Mutating a helical minibinder against a plasmid stabilization system protein

The binder covers a helical face of its target, a plasmid stabilization system protein. This surface mixes leucine, isoleucine, cysteine and threonine side chains with charged ones, and the 66-residue binder lays two helices across it.

Target sequence: MKVFLSELAETKLLKLCEYLSENWNLKTRDKFITKLTEKIKQISIEPNSCQKSSEFDNLYKCVVTKQTSFFYRIKEEKKEIEIITIFDTRQHPEKLKKDID

Starting binder sequence: GPTERELLAATLAHLLTAIDLKAALKKGLGSPKELKSQIKAAKQAAKNYMDMYDEARREKKKREQQ

Predicted structure:
């Protein structure tokens, strides 16, 4: 199943990569990118393999690292998966709700 | 030239290609020698695009300090 990032998710990815590069180190950023690509591949093969969100209908949550998750929905008719947003799992739920709604 | 967004997207695409080739290798689909060569090439392409992303980021930072 084809996986793509929404414009919001792409923007979040850019900001996160910049943050890791500037405030941590390149090895940490590269490790995050590797884990992200592994999770993207996982859901492309097994779309239901991550946890279904209890807060939002028709949405799945995939943990990438202890601090970072992404949320996606499955468009079965088109055989597509859209990653809606990427965020720190410790953020206030209202920030996530704005990304989804 | 290419944007940081485009360079990062290219990096991800090549890493995903490398993962697909590794899965094919584990499943015995095709020539092992050719698959290993393609995996190496995909990983090198991803590294090249990540290096370009880092250069673009450093150039942006340099302009912001001037």

All structures and outcomes here come from computation, not from measurement. Each trial mutates the reference, meaning the best design so far, and is compared with it. The starting design is the first reference, and mutations are always in the binder.

1. T11A shortens a threonine in the binder's first helix that has no lasting contact with the target. According to the prediction, T11A makes the binder worse at holding the target, so it is not kept. The alanine makes no lasting contact either, which leaves the loss unexplained.

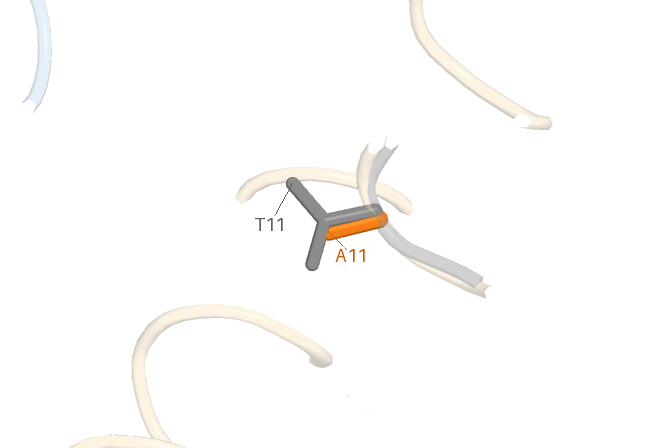
T11A is shown with the old side chain gray and the new one orange; target residues, blue in close-ups, are too distant to appear here. Each close-up shows one of several predicted models, with close polar atoms joined by dashes; only those that persist from model to model count as bonds in the text.

2. S37E+D54K changes the second helix, where S37 has no regular target partner and D54 forms a salt bridge with target R29. In this variant, the predicted interaction is greatly weakened, and the reference stands. No reliable bound arrangement emerges. A lysine facing R29 would turn attraction into repulsion, a plausible cause, although S37E may contribute.

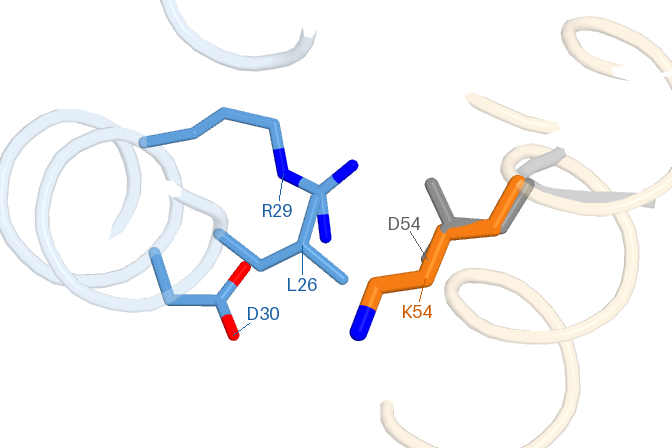
D54K is overlaid on the reference pose beside target L26, R29 and D30.

3. L8Y+R57A alters both helices. L8, in the first, rests against target L14 and C17, while R57, in the second, touches target S21, pairs with E22 and lies near the similarly charged R29. The variant is classed as strongly affinity-lowering in the prediction and is set aside. Its placement on the target is uncertain. Tyrosine may crowd the leucine's site, and alanine cannot form a salt bridge, but the two effects are not separated.

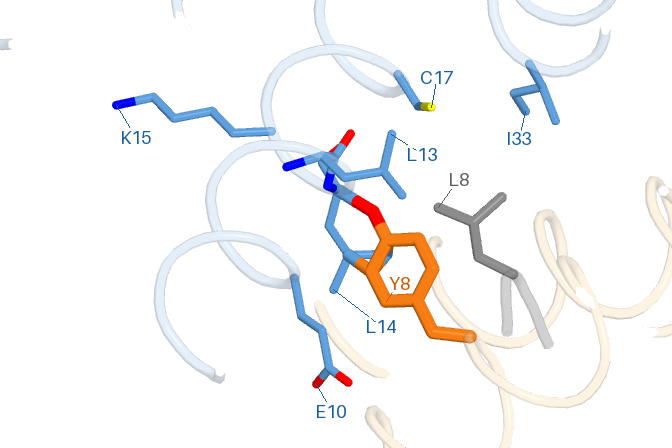
L8Y is shown with target E10, L13, L14, K15, C17 and I33.

4. I19H replaces a first-helix isoleucine that lies against target T37, E38 and K41. The variant is predicted to bind much less strongly than the reference, so I19 stays. The histidine's contacts cannot be assigned with confidence. Even polar and charged side chains have hydrocarbon portions, and isoleucine probably covers these better than a flat, polar ring does.

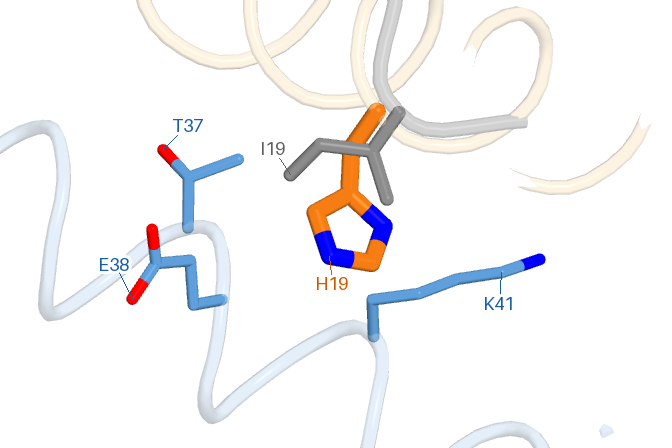
I19H is shown beside target T37, E38 and K41.

5. I19W+M50E puts tryptophan in place of that same isoleucine and glutamate in place of a second-helix methionine that leans on target R29 and I33. With this pair, the modelled complex seems far more loosely bound, and neither mutation is kept. There is no dependable structure to inspect. Tryptophan may be too bulky, or glutamate may sit poorly near the target's nonpolar I33 and acidic D30, despite the positive R29 nearby.

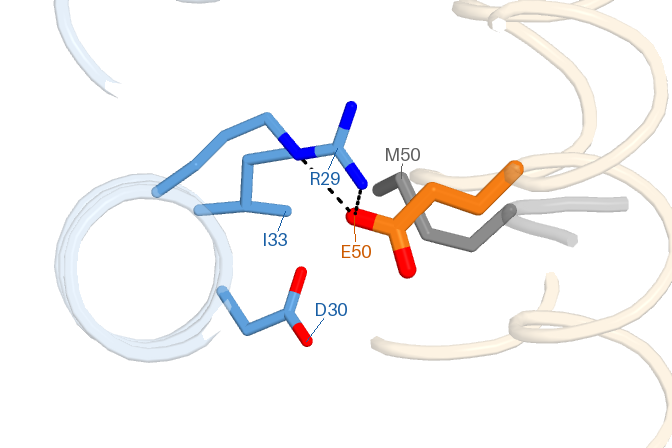
M50E is shown with target R29, D30 and I33.

6. L16M+D20A changes the first helix, where L16 contacts target T37, I40 and K41, and D20 forms a salt bridge with that lysine. The prediction makes this binder far worse at holding the target, leaving the reference unchanged. How it would sit is unclear. Alanine removes the charge pairing, and flexible methionine may fill the leucine's space less well; either could account for the loss.

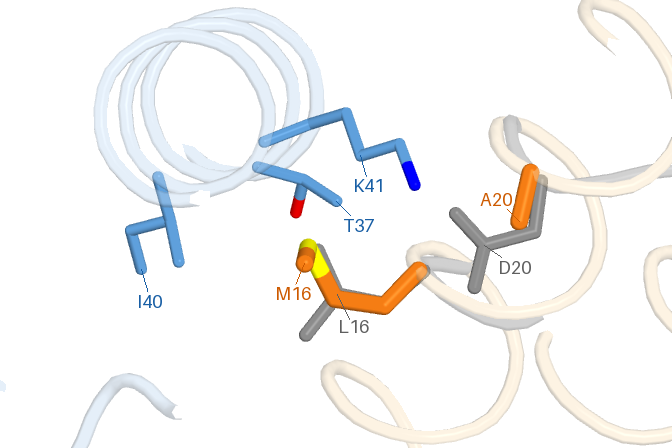
L16M and D20A are shown with target T37, I40 and K41.

7. Y53N replaces a second-helix tyrosine that only grazes target L14, C17, E18, S21 and R29. In the Y53N variant, the computed interaction is much weaker, so the tyrosine remains. The variant cannot be placed reliably. Light contacts spread around a large ring may add up, or the ring may brace the binder's helices, and the small asparagine would do neither job well.

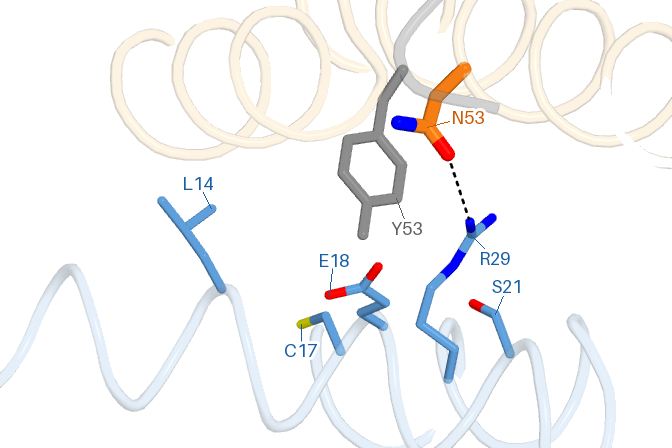
Y53N is shown among target L14, C17, E18, S21 and R29.

8. L12N puts an amide in place of a first-helix leucine in light contact with target L13, I33, L36 and T37. The prediction marks L12N as sharply affinity-lowering, and it is dropped. No trustworthy contacts are available for the asparagine. This patch is mostly nonpolar, so an amide would probably give up water without finding enough hydrogen bonds in return.

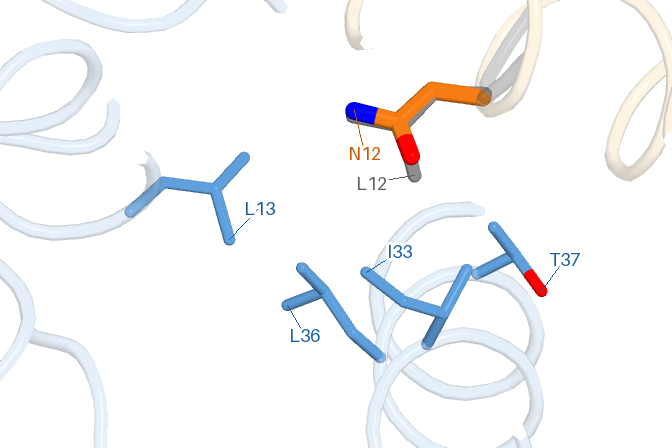
L12N is overlaid on the reference pose with target L13, I33, L36 and T37.

9. L12I+D54Y exchanges that leucine for its isomer and replaces the aspartate paired with target R29. This variant is expected to bind far less strongly than the reference and is not carried forward. Its bound position is unresolved. Both variants lacking D54 fare badly, which hints that the salt bridge matters, though each also carries another mutation.

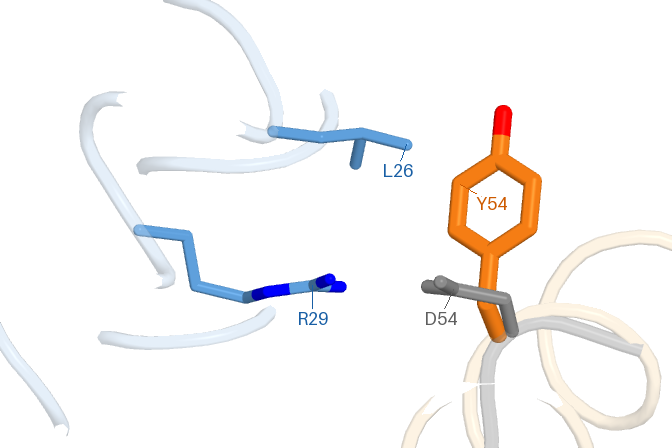
D54Y is overlaid on the reference pose near target L26 and R29.

10. L8F+M50E introduces an aromatic ring where leucine meets target L14 and C17, and a negative charge where methionine meets target R29 and I33. With both, the predicted complex seems much looser, and the reference holds. The model settles on no convincing arrangement. Crowding at binder position 8 and lost nonpolar contact at position 50 are both plausible, and neither is isolated.

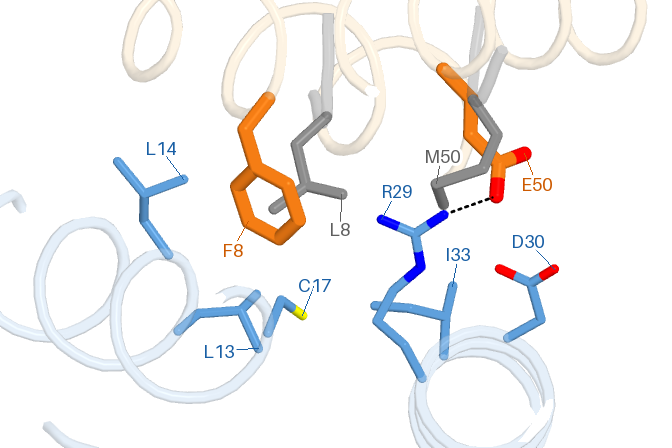
L8F and M50E are shown with target L13, L14, C17, R29, D30 and I33.

11. L8K changes only the leucine beside target L14 and C17. According to the prediction, it leaves the binder far less able to hold the target, so L8 is retained. The lysine's location is uncertain, but this time the loss belongs to position 8 alone. Burying a charged amine against a nonpolar patch is the likely cost.

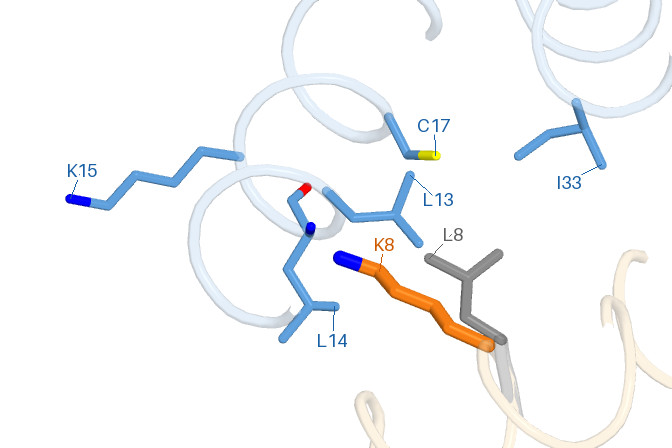
L8K is overlaid on the reference pose with target L13, L14, K15, C17 and I33.

12. L12I, on its own, reshapes the side chain that brushes target L13, I33, L36 and T37. In this variant, the predicted interaction is greatly strengthened, and it becomes the reference. Isoleucine touches the same residues just as lightly, so the contacts do not explain the gain. Branching closer to the backbone may improve the fit while keeping the site nonpolar. The result also points to D54Y as the damaging mutation in trial 9.

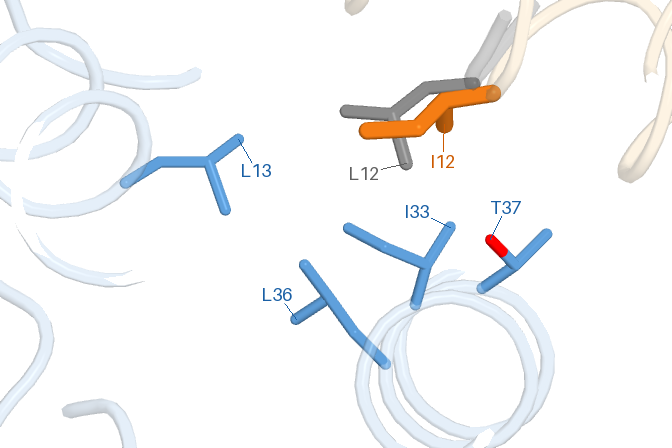
L12I is shown with target L13, I33, L36 and T37.

13. I12Y+M50E replaces the new isoleucine at that patch, together with the methionine against target R29 and I33. The variant is computed to be strongly affinity-lowering, so the L12I design remains the reference. No credible bound structure results. Tyrosine may be too large for binder position 12, but every variant containing M50E does poorly, so the blame cannot be divided.

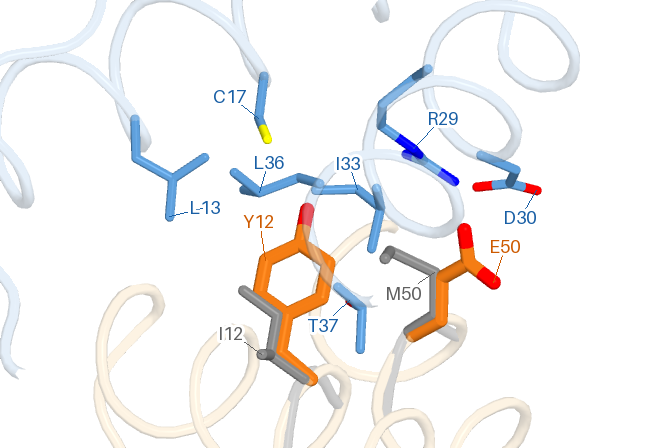
I12Y and M50E are overlaid on the reference pose with target L13, C17, R29, D30, I33, L36 and T37.

14. R57K keeps the positive charge of the arginine that touches target S21 and pairs with E22 near R29. The variant is predicted to bind much less strongly than the reference and is discarded. Lysine rests against target E18 instead, without the S21 contact or the E22 salt bridge, and binder R5 loses its contact with target L14. Arginine's longer reach and broad charged tip seem to matter beyond charge alone.

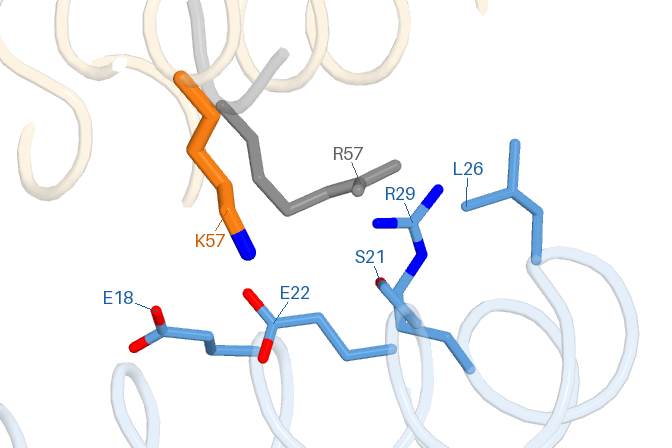
R57K is shown with target E18, S21, E22, L26 and R29.

15. L8A+K61R trims the leucine, which in this reference contacts target L13 and C17, and replaces a second-helix lysine that lies against target E22 in a salt bridge. With these mutations, the modelled complex seems far more loosely bound, and neither is adopted. The new contacts are undetermined. Alanine probably leaves a gap at the nonpolar patch, although an effect of K61R cannot be excluded.

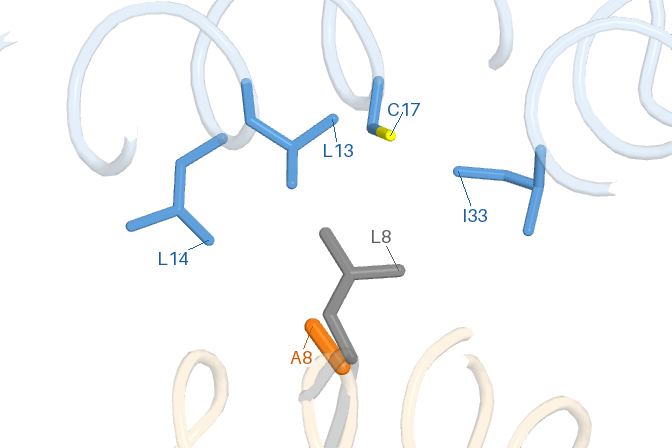
L8A is overlaid on the reference pose with target L13, L14, C17 and I33.

16. M50R puts a positive side chain where methionine leans on target R29 and I33. According to the prediction, the binder is about as good at holding the target as before, so the reference keeps M50. Arginine forms a salt bridge with target D30 but sits near the positive R29, while binder R5 gains a hydrogen bond to target T11. These gains may roughly offset the repulsion and the lost methionine packing.

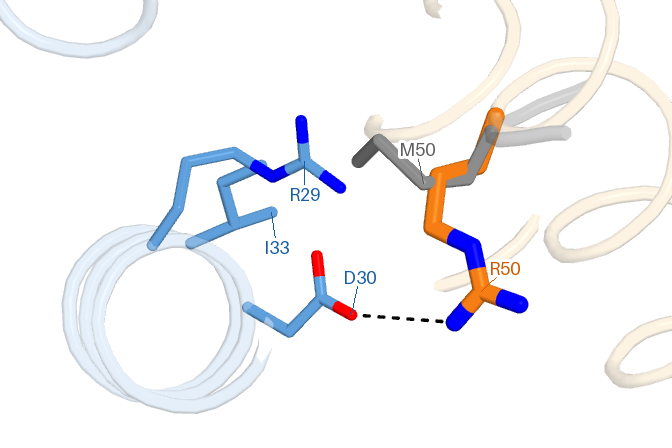
M50R is shown beside target R29, D30 and I33.

17. A9M+K60R lengthens a first-helix alanine with no lasting target contact and replaces a second-helix lysine that just reaches target E18. In this variant, the predicted interaction is strengthened, and it becomes the reference. M9 lies against target E10 and L13, and R60 forms a salt bridge with target E18. Elsewhere, binder I12 settles against target T37, binder R5 and Y53 gain hydrogen bonds to target T11 and the E18 backbone respectively, and binder K61 loses its salt bridge with target E22. Added packing and charge pairing may both help, but neither mutation is tested alone.

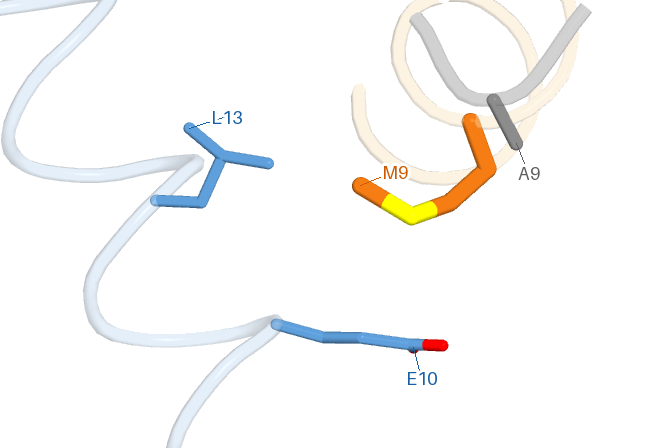
A9M is shown with target E10 and L13.

The best design overall is A9M+L12I+K60R, which ranks far above the start in predicted binding and has a confidently modelled interface.

Final binder sequence: GPTERELLMATIAHLLTAIDLKAALKKGLGSPKELKSQIKAAKQAAKNYMDMYDEARRERKKREQQ

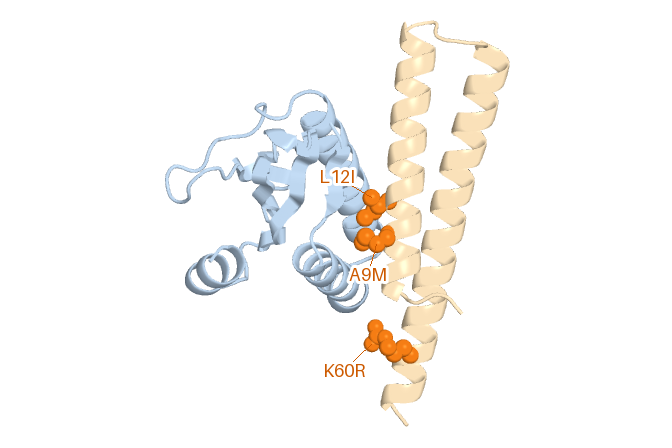
The final complex is shown with the target pale blue, the binder pale orange and the side chains that differ from the start as orange spheres.

Along the binder's first helix, the predictions favor a strip of nonpolar, nonaromatic side chains. L8 covers target L13, L14 and C17, with M9 alongside on target E10 and L13. I12 meets target L13 and T37, and isoleucine is much preferred to leucine there. Binder L15, L16 and I19 continue the strip around target T37. Charged residues close its ends, with binder R5 pairing with target E10 and binder D20 with target K41.

On the second helix, the favored design keeps the ring of Y53 and matches the target's charges. Binder D54 pairs with target R29, binder R57 with target E22, and binder R60 and K61 with target E18. Binder position 50 accepts either methionine for packing or arginine for a salt bridge to target D30.

The predictions argue most directly against lysine at binder position 8, asparagine at 12 or 53, histidine at 19, lysine at 57 and, for unclear reasons, alanine at 11. Replacing D54 also looks costly. Aromatic rings at 8, 12 or 19, alanine at 8 or 20, and glutamate at 50 merit caution, though much of that evidence comes from paired mutations. Overall, the models favor closely fitted nonpolar side chains along the first helix, bordered by charges with the reach to meet their partners.